# Mutations in a minibinder against a Thiomicrospira LuxR-family regulatory protein

Target, a LuxR-family regulatory protein from Thiomicrospira: MKTDTLLPTASQMLVMLNRFEHPEWTQIGITKTSLNLDEFEQQSRLTLPKMAWVCTDHPEWQAWLRALNQHKVPCAVMSFKKSFAEFQKAIGLGAKAYTDATANATILQQIEQTLAAGSMWLPAELLSRLVSASDKLLQRSGTLQADSNPKSTFDLTAREHDVAERVCQGLTNKKIATQLNITERTVKQHMSNLLAKTGAKDRMQLMLIYRGYTK

Starting minibinder: HSSSFSTLIEKIARLIDNGNNEDVAEEAMQELKNARVSIEELLQIVIYLLRKAEGSKDSSKARKLLAMARRVLEIFFALARDDSSFRFSEHQ

Folding the sequences together gives this model.
Amino acid sequence: MKTDTLLPTASQMLVMLNRFEHPEWTQIGITKTSLNLDEFEQQSRLTLPKMAWVCTDHPEWQAWLRALNQHKVPCAVMSFKKSFAEFQKAIGLGAKAYTDATANATILQQIEQTLAAGSMWLPAELLSRLVSASDKLLQRSGTLQADSNPKSTFDLTAREHDVAERVCQGLTNKKIATQLNITERTVKQHMSNLLAKTGAKDRMQLMLIYRGYTK
Amino acid sequence: HSSSFSTLIEKIARLIDNGNNEDVAEEAMQELKNARVSIEELLQIVIYLLRKAEGSKDSSKARKLLAMARRVLEIFFALARDDSSFRFSEHQ
Repeated sequence: MKTDTLLPTASQMLVMLNRFEHPEWTQIGITKTSLNLDEFEQQSRLTLPKMAWVCTDHPEWQAWLRALNQHKVPCAVMSFKKSFAEFQKAIGLGAKAYTDATANATILQQIEQTLAAGSMWLPAELLSRLVSASDKLLQRSGTLQADSNPKSTFDLTAREHDVAERVCQGLTNKKIATQLNITERTVKQHMSNLLAKTGAKDRMQLMLIYRGYTK
Repeated sequence: HSSSFSTLIEKIARLIDNGNNEDVAEEAMQELKNARVSIEELLQIVIYLLRKAEGSKDSSKARKLLAMARRVLEIFFALARDDSSFRFSEHQ
């Protein structure tokens, strides 16, 4: 009875094939659409959602994202199995966010607030992989590689340098530990020293400083 | 804005296909500055350039594409220096 007269005034549309329903979506203003693209285009002449969530489980998710972006609807892409290739496609088609489809309501609200403020919500690890992709081939060519040696600039030990290089490759602490034949605890100690020596506040900033993006 | 961005991508594509020197990169960067490209559009350009570089059979062209991608990323991160504060505002 109470909910019959309190239909969501939701301005957040969700495109998803999976019949999974999360009870918190409606409470935070997210409503799964039953429209196909043709029906959406007709409705768009009259009204547009404030933002849209597009799940990559939908076989037409790229076409939906393209259509929504053409109408200037801010889009967050969600995925049950995130990947770098999927991230690149989502951003290339105009997505302003990329997150897990299983994200809890608190995270979904934070993403909504971020996009409402005109900003982006992007996974730092996947951004780091974009940087690595651009730098890897440039390092081979030697054309735009940073000229300064971060090891001498920040007085890094050999091990700190080894860790920093692998951070720039996007490796987890576990993978770094395996590659260097040391413990994860030791990797965390090197990370702490790296952050202190470079003045970086986090892993993403460390990578940017080490690669010469931040002066 | 949207149409301005599509035009910019097409111009960059033509510069890359036709150009083979440093003038191409500088001209493309000037077009980015003139277009007042948004922070989201900068990232889209990076992804476009990376994809073109991966598909290129010409290593010299691939190198130019990656060099430009690096320069666009530098602008993106300069604008996004504080993730909690960076904004994108495009008005028509």

All structures and effects reported here were computed, and no binding was measured.

## 1. A67D/D82N

Relative to the starting design, A67D/D82N was predicted to disfavor complex formation. Neither position, both in binder helix 4, had made a steady contact. Asp67 only grazed target Leu138, Asn82 made no lasting contact, and binder Phe77 lost its packing against target Tyr213. A carboxylate beside a leucine may have been unfavorable, but the contacts explained little. The starting design remained the parent.

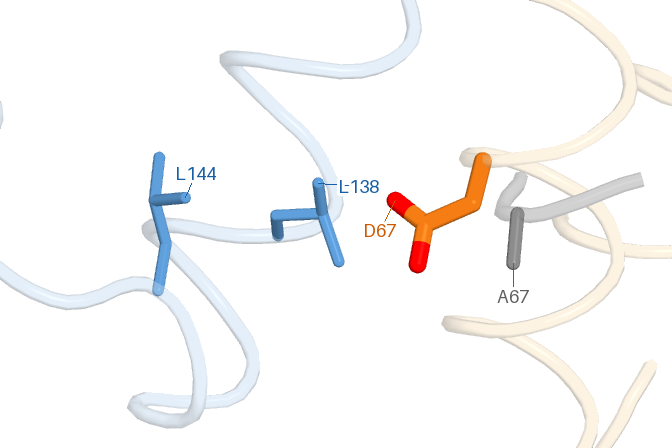
A67D near target Leu138 and Leu144, with the old side chain gray, the new one orange and target residues blue. Dashes in these pictures mark polar contacts in a single prediction; only those that persist from model to model count as bonds in the text.

## 2. L43Y/L66Q

In the L43Y/L66Q variant, the modelled hold on the target was much weaker, and no reliable pose emerged. In the parent, Leu43 of helix 3 packed against target Ile91, Leu127 and Leu130, while Leu66 of helix 4 lay loosely beside target Ala133, Ser134 and Leu137. Tyrosine may have crowded the first patch, and glutamine added polarity at the second. Both mutations were discarded.

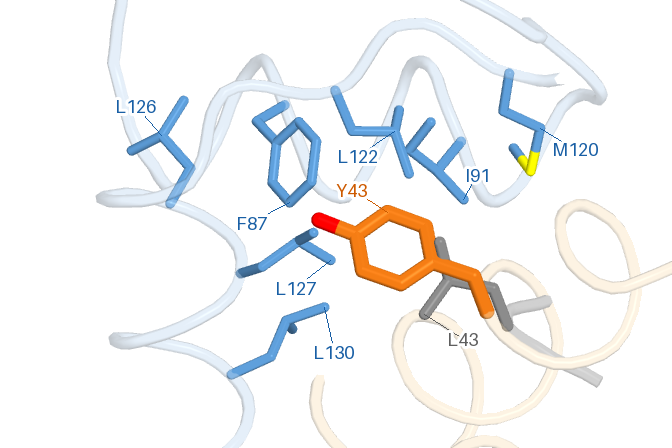
L43Y overlaid on the parent's pose, among target Ile91, Met120, Leu122, Leu127 and Leu130.

## 3. S85A/F88L/S89E

With S85A/F88L/S89E, predicted binding went up. None of these positions in the binder's strand and preceding loop had previously held a steady contact. Now Ala85 formed a backbone hydrogen bond with target Met120, and Leu88 packed against target Leu122, Ala124 and Met204. Glu89 hydrogen-bonded to target Thr99 and Trp121 and paired its backbone with Leu122 and Ala124, although it sat near the like-charged Asp100.

Binder Phe76 also gained packing on target Leu127, while binder Phe86 lost a hydrogen bond to target Ser119. Pairing with the target's strand probably drove the gain, though no single mutation could be credited. This design became the parent.

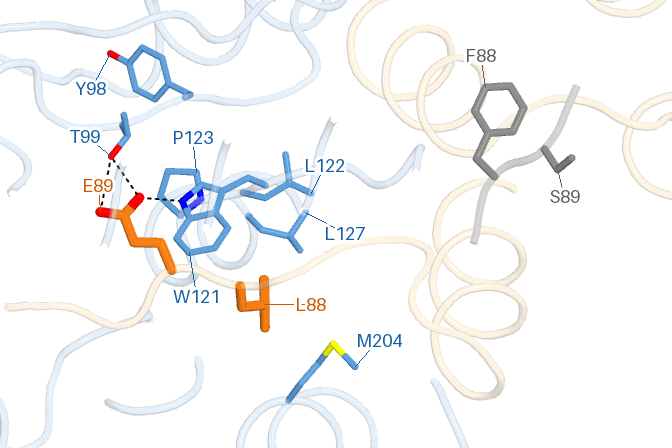
S89E and F88L beside target Thr99, Trp121, Leu122 and Met204, with the previous binder overlaid on the new pose.

## 4. I47R/E90Y

Grafting I47R/E90Y onto the parent greatly loosened its predicted grip, leaving no dependable pose. Ile47 of helix 3 had packed against target Gln88, Ile91 and Leu130, whereas the binder's loop residue Glu90 had no steady partner. A long, charged arginine on that largely nonpolar patch was the likelier cause. The parent was kept.

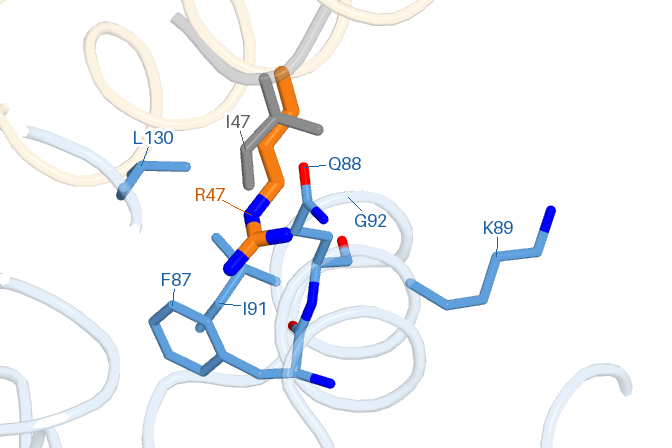
I47R overlaid on the parent's pose, near target Gln88, Ile91 and Leu130.

## 5. E40M/L43D/F77L

Relative to the parent, E40M/L43D/F77L appeared to strongly disfavor complex formation, and the model could not place the binder with confidence. Glu40 of helix 3 had formed a salt bridge with target Lys96, which methionine cannot do. Leu43 had packed on target Ile91, Met120 and Leu122, a poor setting for aspartate's charge. Phe77 of helix 4 had spanned target Leu127, Val131, Leu208 and Tyr213. Any of these replacements could have contributed, and none was retained.

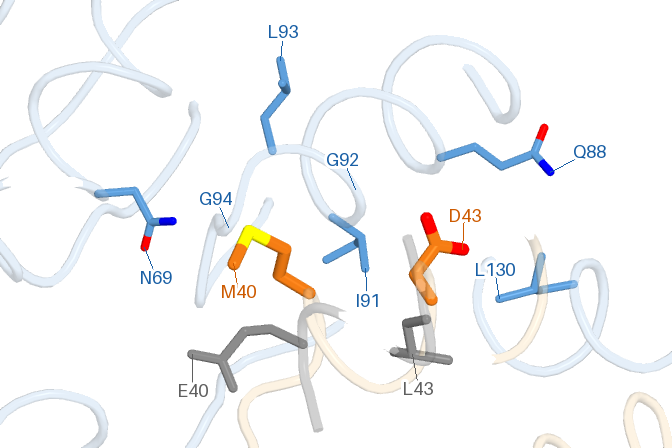
E40M and L43D, shown with target Gln88, Ile91, Gly92, Leu93 and Leu130.

## 6. R51Q/R87H

In the R51Q/R87H variant, the binder's predicted hold was stronger. Position 51 in helix 3 had no steady contact before or after. In the strand, His87 preserved arginine's backbone hydrogen bonds with target Met120 and Leu122 and its packing on Trp121, but no longer reached Thr114.

Elsewhere, binder Arg63 and Arg70 gained packing on target Ser141 and Leu144, respectively, and binder Asp83 hydrogen-bonded to target Ser119. Binder Ser84 and Ala85 lost backbone hydrogen bonds, and Leu43 lost contact with target Leu122. The binder may have settled slightly differently, but the mutated residues' own contacts did not explain the gain. This design became the parent.

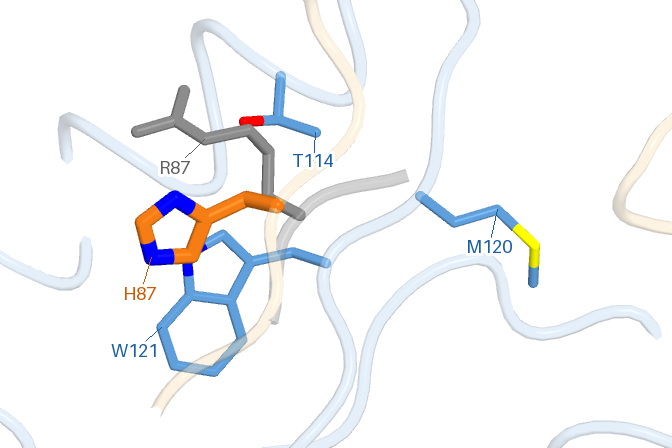
R87H beside target Thr114, Met120 and Trp121.

## 7. R63H/F77L

Computed binding fell sharply with R63H/F77L, both in helix 4. Where Arg63 had packed on target Ser141, histidine hydrogen-bonded to it and touched Thr143. Leu77 kept phenylalanine's contacts with target Met204 and Leu208 but lost Leu127 and Val131, suggesting that it was too small to bridge these helices. Binder Arg70 also lost its salt bridge to target Asp135. The design was dropped.

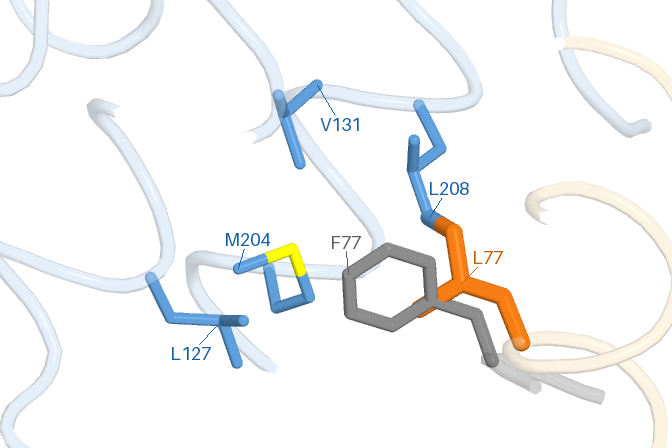
F77L among target Leu127, Val131, Met204 and Leu208.

## 8. E40L/L73Y/E74L

Adding E40L/L73Y/E74L to the parent markedly loosened its modelled grip. Leu40 packed on target Gly94, Lys96 and Met120 but could not form the salt bridge. In helix 4, Tyr73 still touched target Val131, yet positions 73 and 74 both lost their packing on target Tyr213, as did binder Arg70. Disengagement from that aromatic ring plausibly contributed to the decline. The parent stayed unchanged.

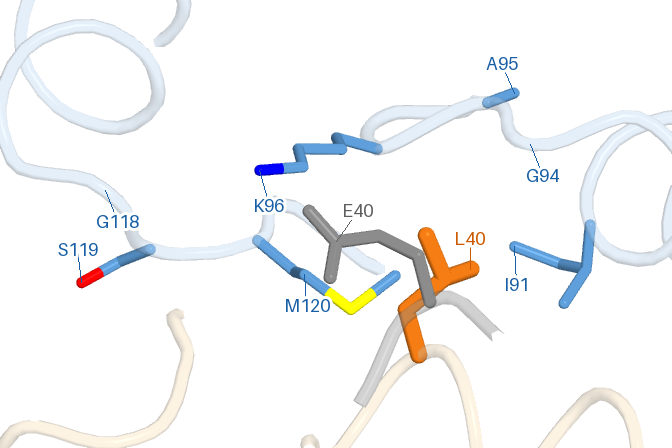
E40L near target Gly94, Lys96 and Met120.

## 9. E54D/E74R/F77L

Compared with the parent, E54D/E74R/F77L was predicted to strongly disfavor complex formation. Position 54 in helix 3 remained without a steady contact. Arg74 kept the packing on target Tyr213 and added a hydrogen bond to its backbone. Leu77 again failed to reach target Leu127 and Val131. This repeated loss implicated F77L, although it was not tested alone. The mutations were not carried forward.

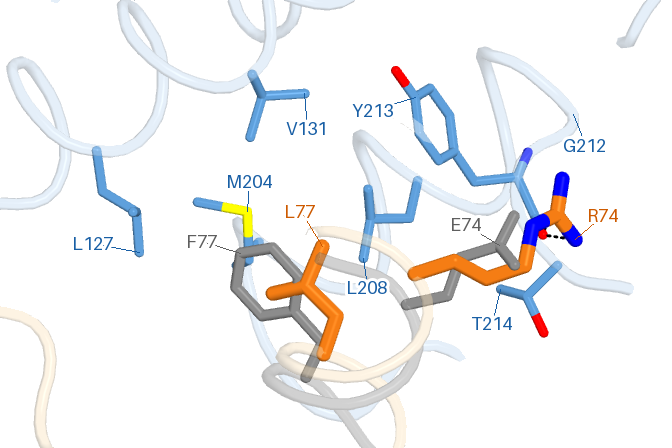
F77L and E74R with target Leu127, Val131, Met204, Leu208 and Tyr213.

## 10. A78E/R81A/H91S

The A78E/R81A/H91S variant had a weaker predicted hold. Position 78 in helix 4 had no steady partner in either form. Nearby Arg81 had only brushed target Gln205 and Thr214, and alanine brushed Lys201 instead. In the binder's tail, Ser91 gained only a marginal contact with target Thr172. Binder Gln44 lost its hydrogen bond to target Gly92, and binder Asp83 and Phe86 lost theirs to target Ser119, so the effect may have been indirect. The parent was retained.

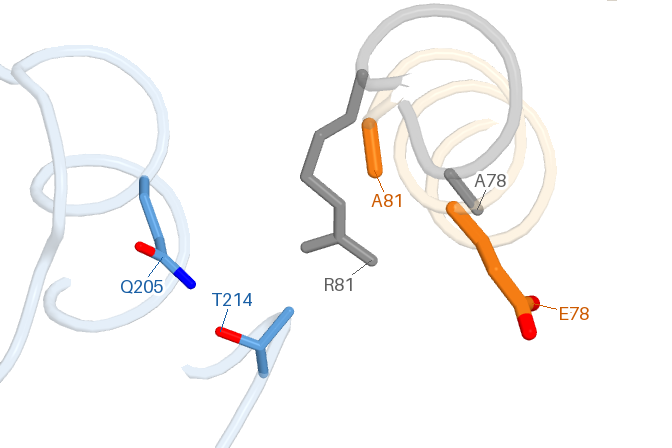
R81A and A78E near target Gln205 and Thr214.

## 11. V46S/H87W/L88S

With V46S/H87W/L88S, expected binding went down steeply. Val46 of helix 3 had packed on target Leu130, which serine scarcely reached. Trp87 lost histidine's backbone pairing with target Met120 and Leu122 and lay against Leu127 and Met204. Ser88 touched target Trp121 in place of Leu122, Ala124 and Met204. The strand thus seemed to have shifted out of register, and the design was set aside.

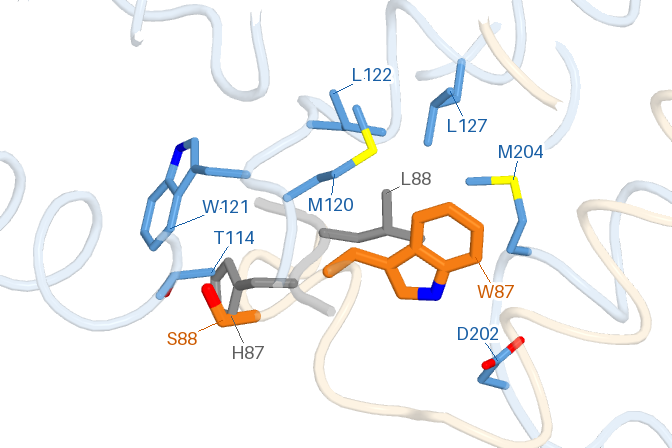
H87W and L88S among target Met120, Trp121, Leu122, Leu127 and Met204.

## 12. E74F/A85M/E89Q

Introducing E74F/A85M/E89Q greatly weakened the parent's computed grip. Phe74 still packed on target Tyr213, and Met85 turned alanine's faint contacts into a backbone hydrogen bond with target Met120. Gln89 kept the strand pairing, hydrogen-bonded to target Trp121 and removed the like-charge pairing with Asp100.

These seemingly benign changes did not explain the result. Further away, hydrogen bonds from binder Gln44, Asp83 and Phe86 were lost, and binder Glu90 approached the similarly charged target Asp202. The parent was kept.

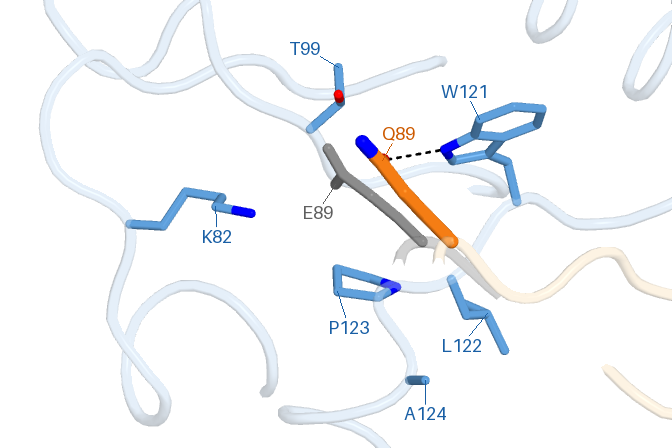
E89Q beside target Thr99, Trp121, Leu122 and Ala124.

## 13. L43F/E74N/D83V

Relative to the parent, L43F/E74N/D83V seemed to strongly disfavor complex formation, and no trustworthy pose was predicted. Leu43 had packed on target Met120 and Leu127, Glu74 on target Tyr213, and the loop residue Asp83 had hydrogen-bonded to target Ser119. Valine's side chain cannot make that bond. Phenylalanine, like tyrosine earlier, may have been too bulky at position 43. The design was discarded.

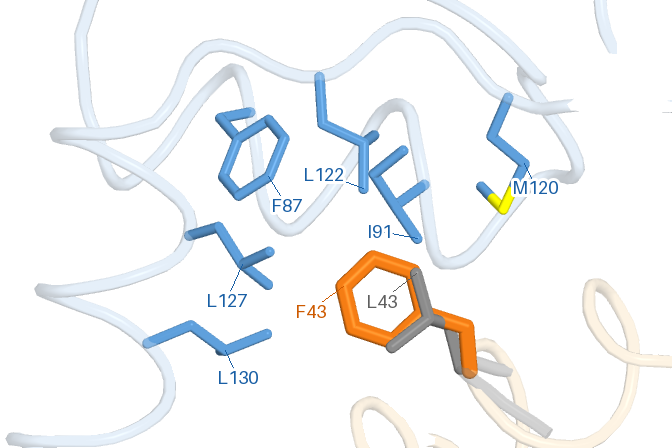
L43F among target Ile91, Met120, Leu122, Leu127 and Leu130.

## 14. Q44S/H87M/L88V

In the Q44S/H87M/L88V variant, the predicted hold was far weaker. Gln44 of helix 3 had hydrogen-bonded to the backbone of target Ile91 and Gly92, and the shorter serine kept only the Ile91 bond. Met87 lost the backbone pairing with target Met120 and Leu122, while Val88 only skimmed Leu122 and Ala124 and lost Met204. Detachment of the strand was the probable explanation. The parent remained in place.

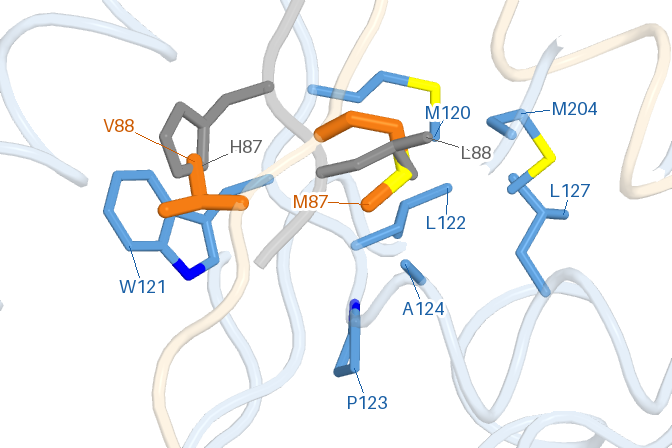
H87M and L88V along target Met120, Trp121, Leu122 and Ala124, with Met204 nearby.

## 15. E40Q/L66V

With E40Q/L66V, predicted binding stayed about the same. Gln40 gave up the salt bridge but kept its packing on target Lys96 and Met120 and added Gly94. Val66 preserved leucine's contacts with target Leu137 and Leu138 and added Ser134. The salt bridge therefore appeared dispensable, unless Val66 compensated for its loss. The parent was not replaced.

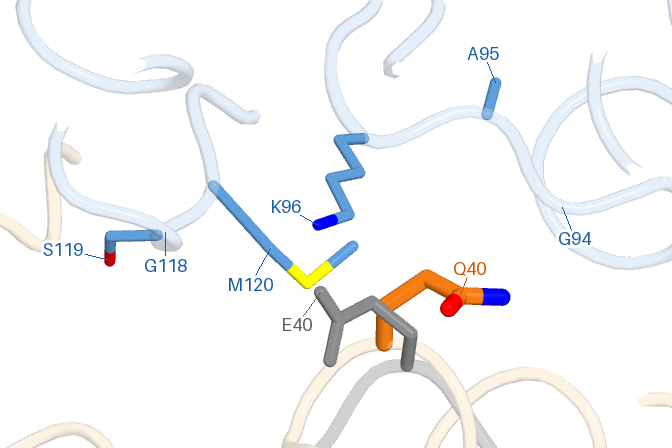
E40Q near target Gly94, Lys96 and Met120.

## Best design and interface preferences

Design 6, carrying R51Q/S85A/R87H/F88L/S89E, was the best overall. It had a confidently modelled interface and was predicted to bind far better than the starting design.

Final sequence: HSSSFSTLIEKIARLIDNGNNEDVAEEAMQELKNARVSIEELLQIVIYLLQKAEGSKDSSKARKLLAMARRVLEIFFALARDDSAFHLEEHQ

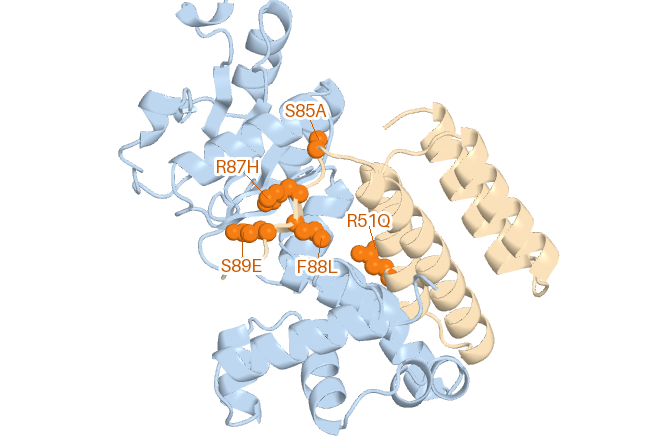
The final complex, with the target pale blue, the binder pale orange and side chains that differ from the start as orange spheres.

Because mutations were made in groups, preferences at single positions remained inferences. The predictions favored a binder strand paired with target Met120 through Ala124, with His87, Glu89 and a leucine at 88 that reached target Met204. On helix 3, they favored aliphatic Leu43, Val46, Ile47 and Leu50 against the patch around target Ile91, Leu127 and Leu130. On helix 4, they favored the large Phe77 bridging target Leu127, Val131, Met204 and Leu208, with Leu73 and Glu74 against target Tyr213.

The favored polar contacts joined binder Arg70 to target Asp135, Gln44 to the backbone of target Ile91 and Gly92, and Asp83 to target Ser119. Glutamine at 40 and valine at 66 were tolerated together. The predictions argued against aromatic or charged residues at 43, arginine at 47, leucine at 77, and mutations at 87 and 88 that disrupted the strand pairing.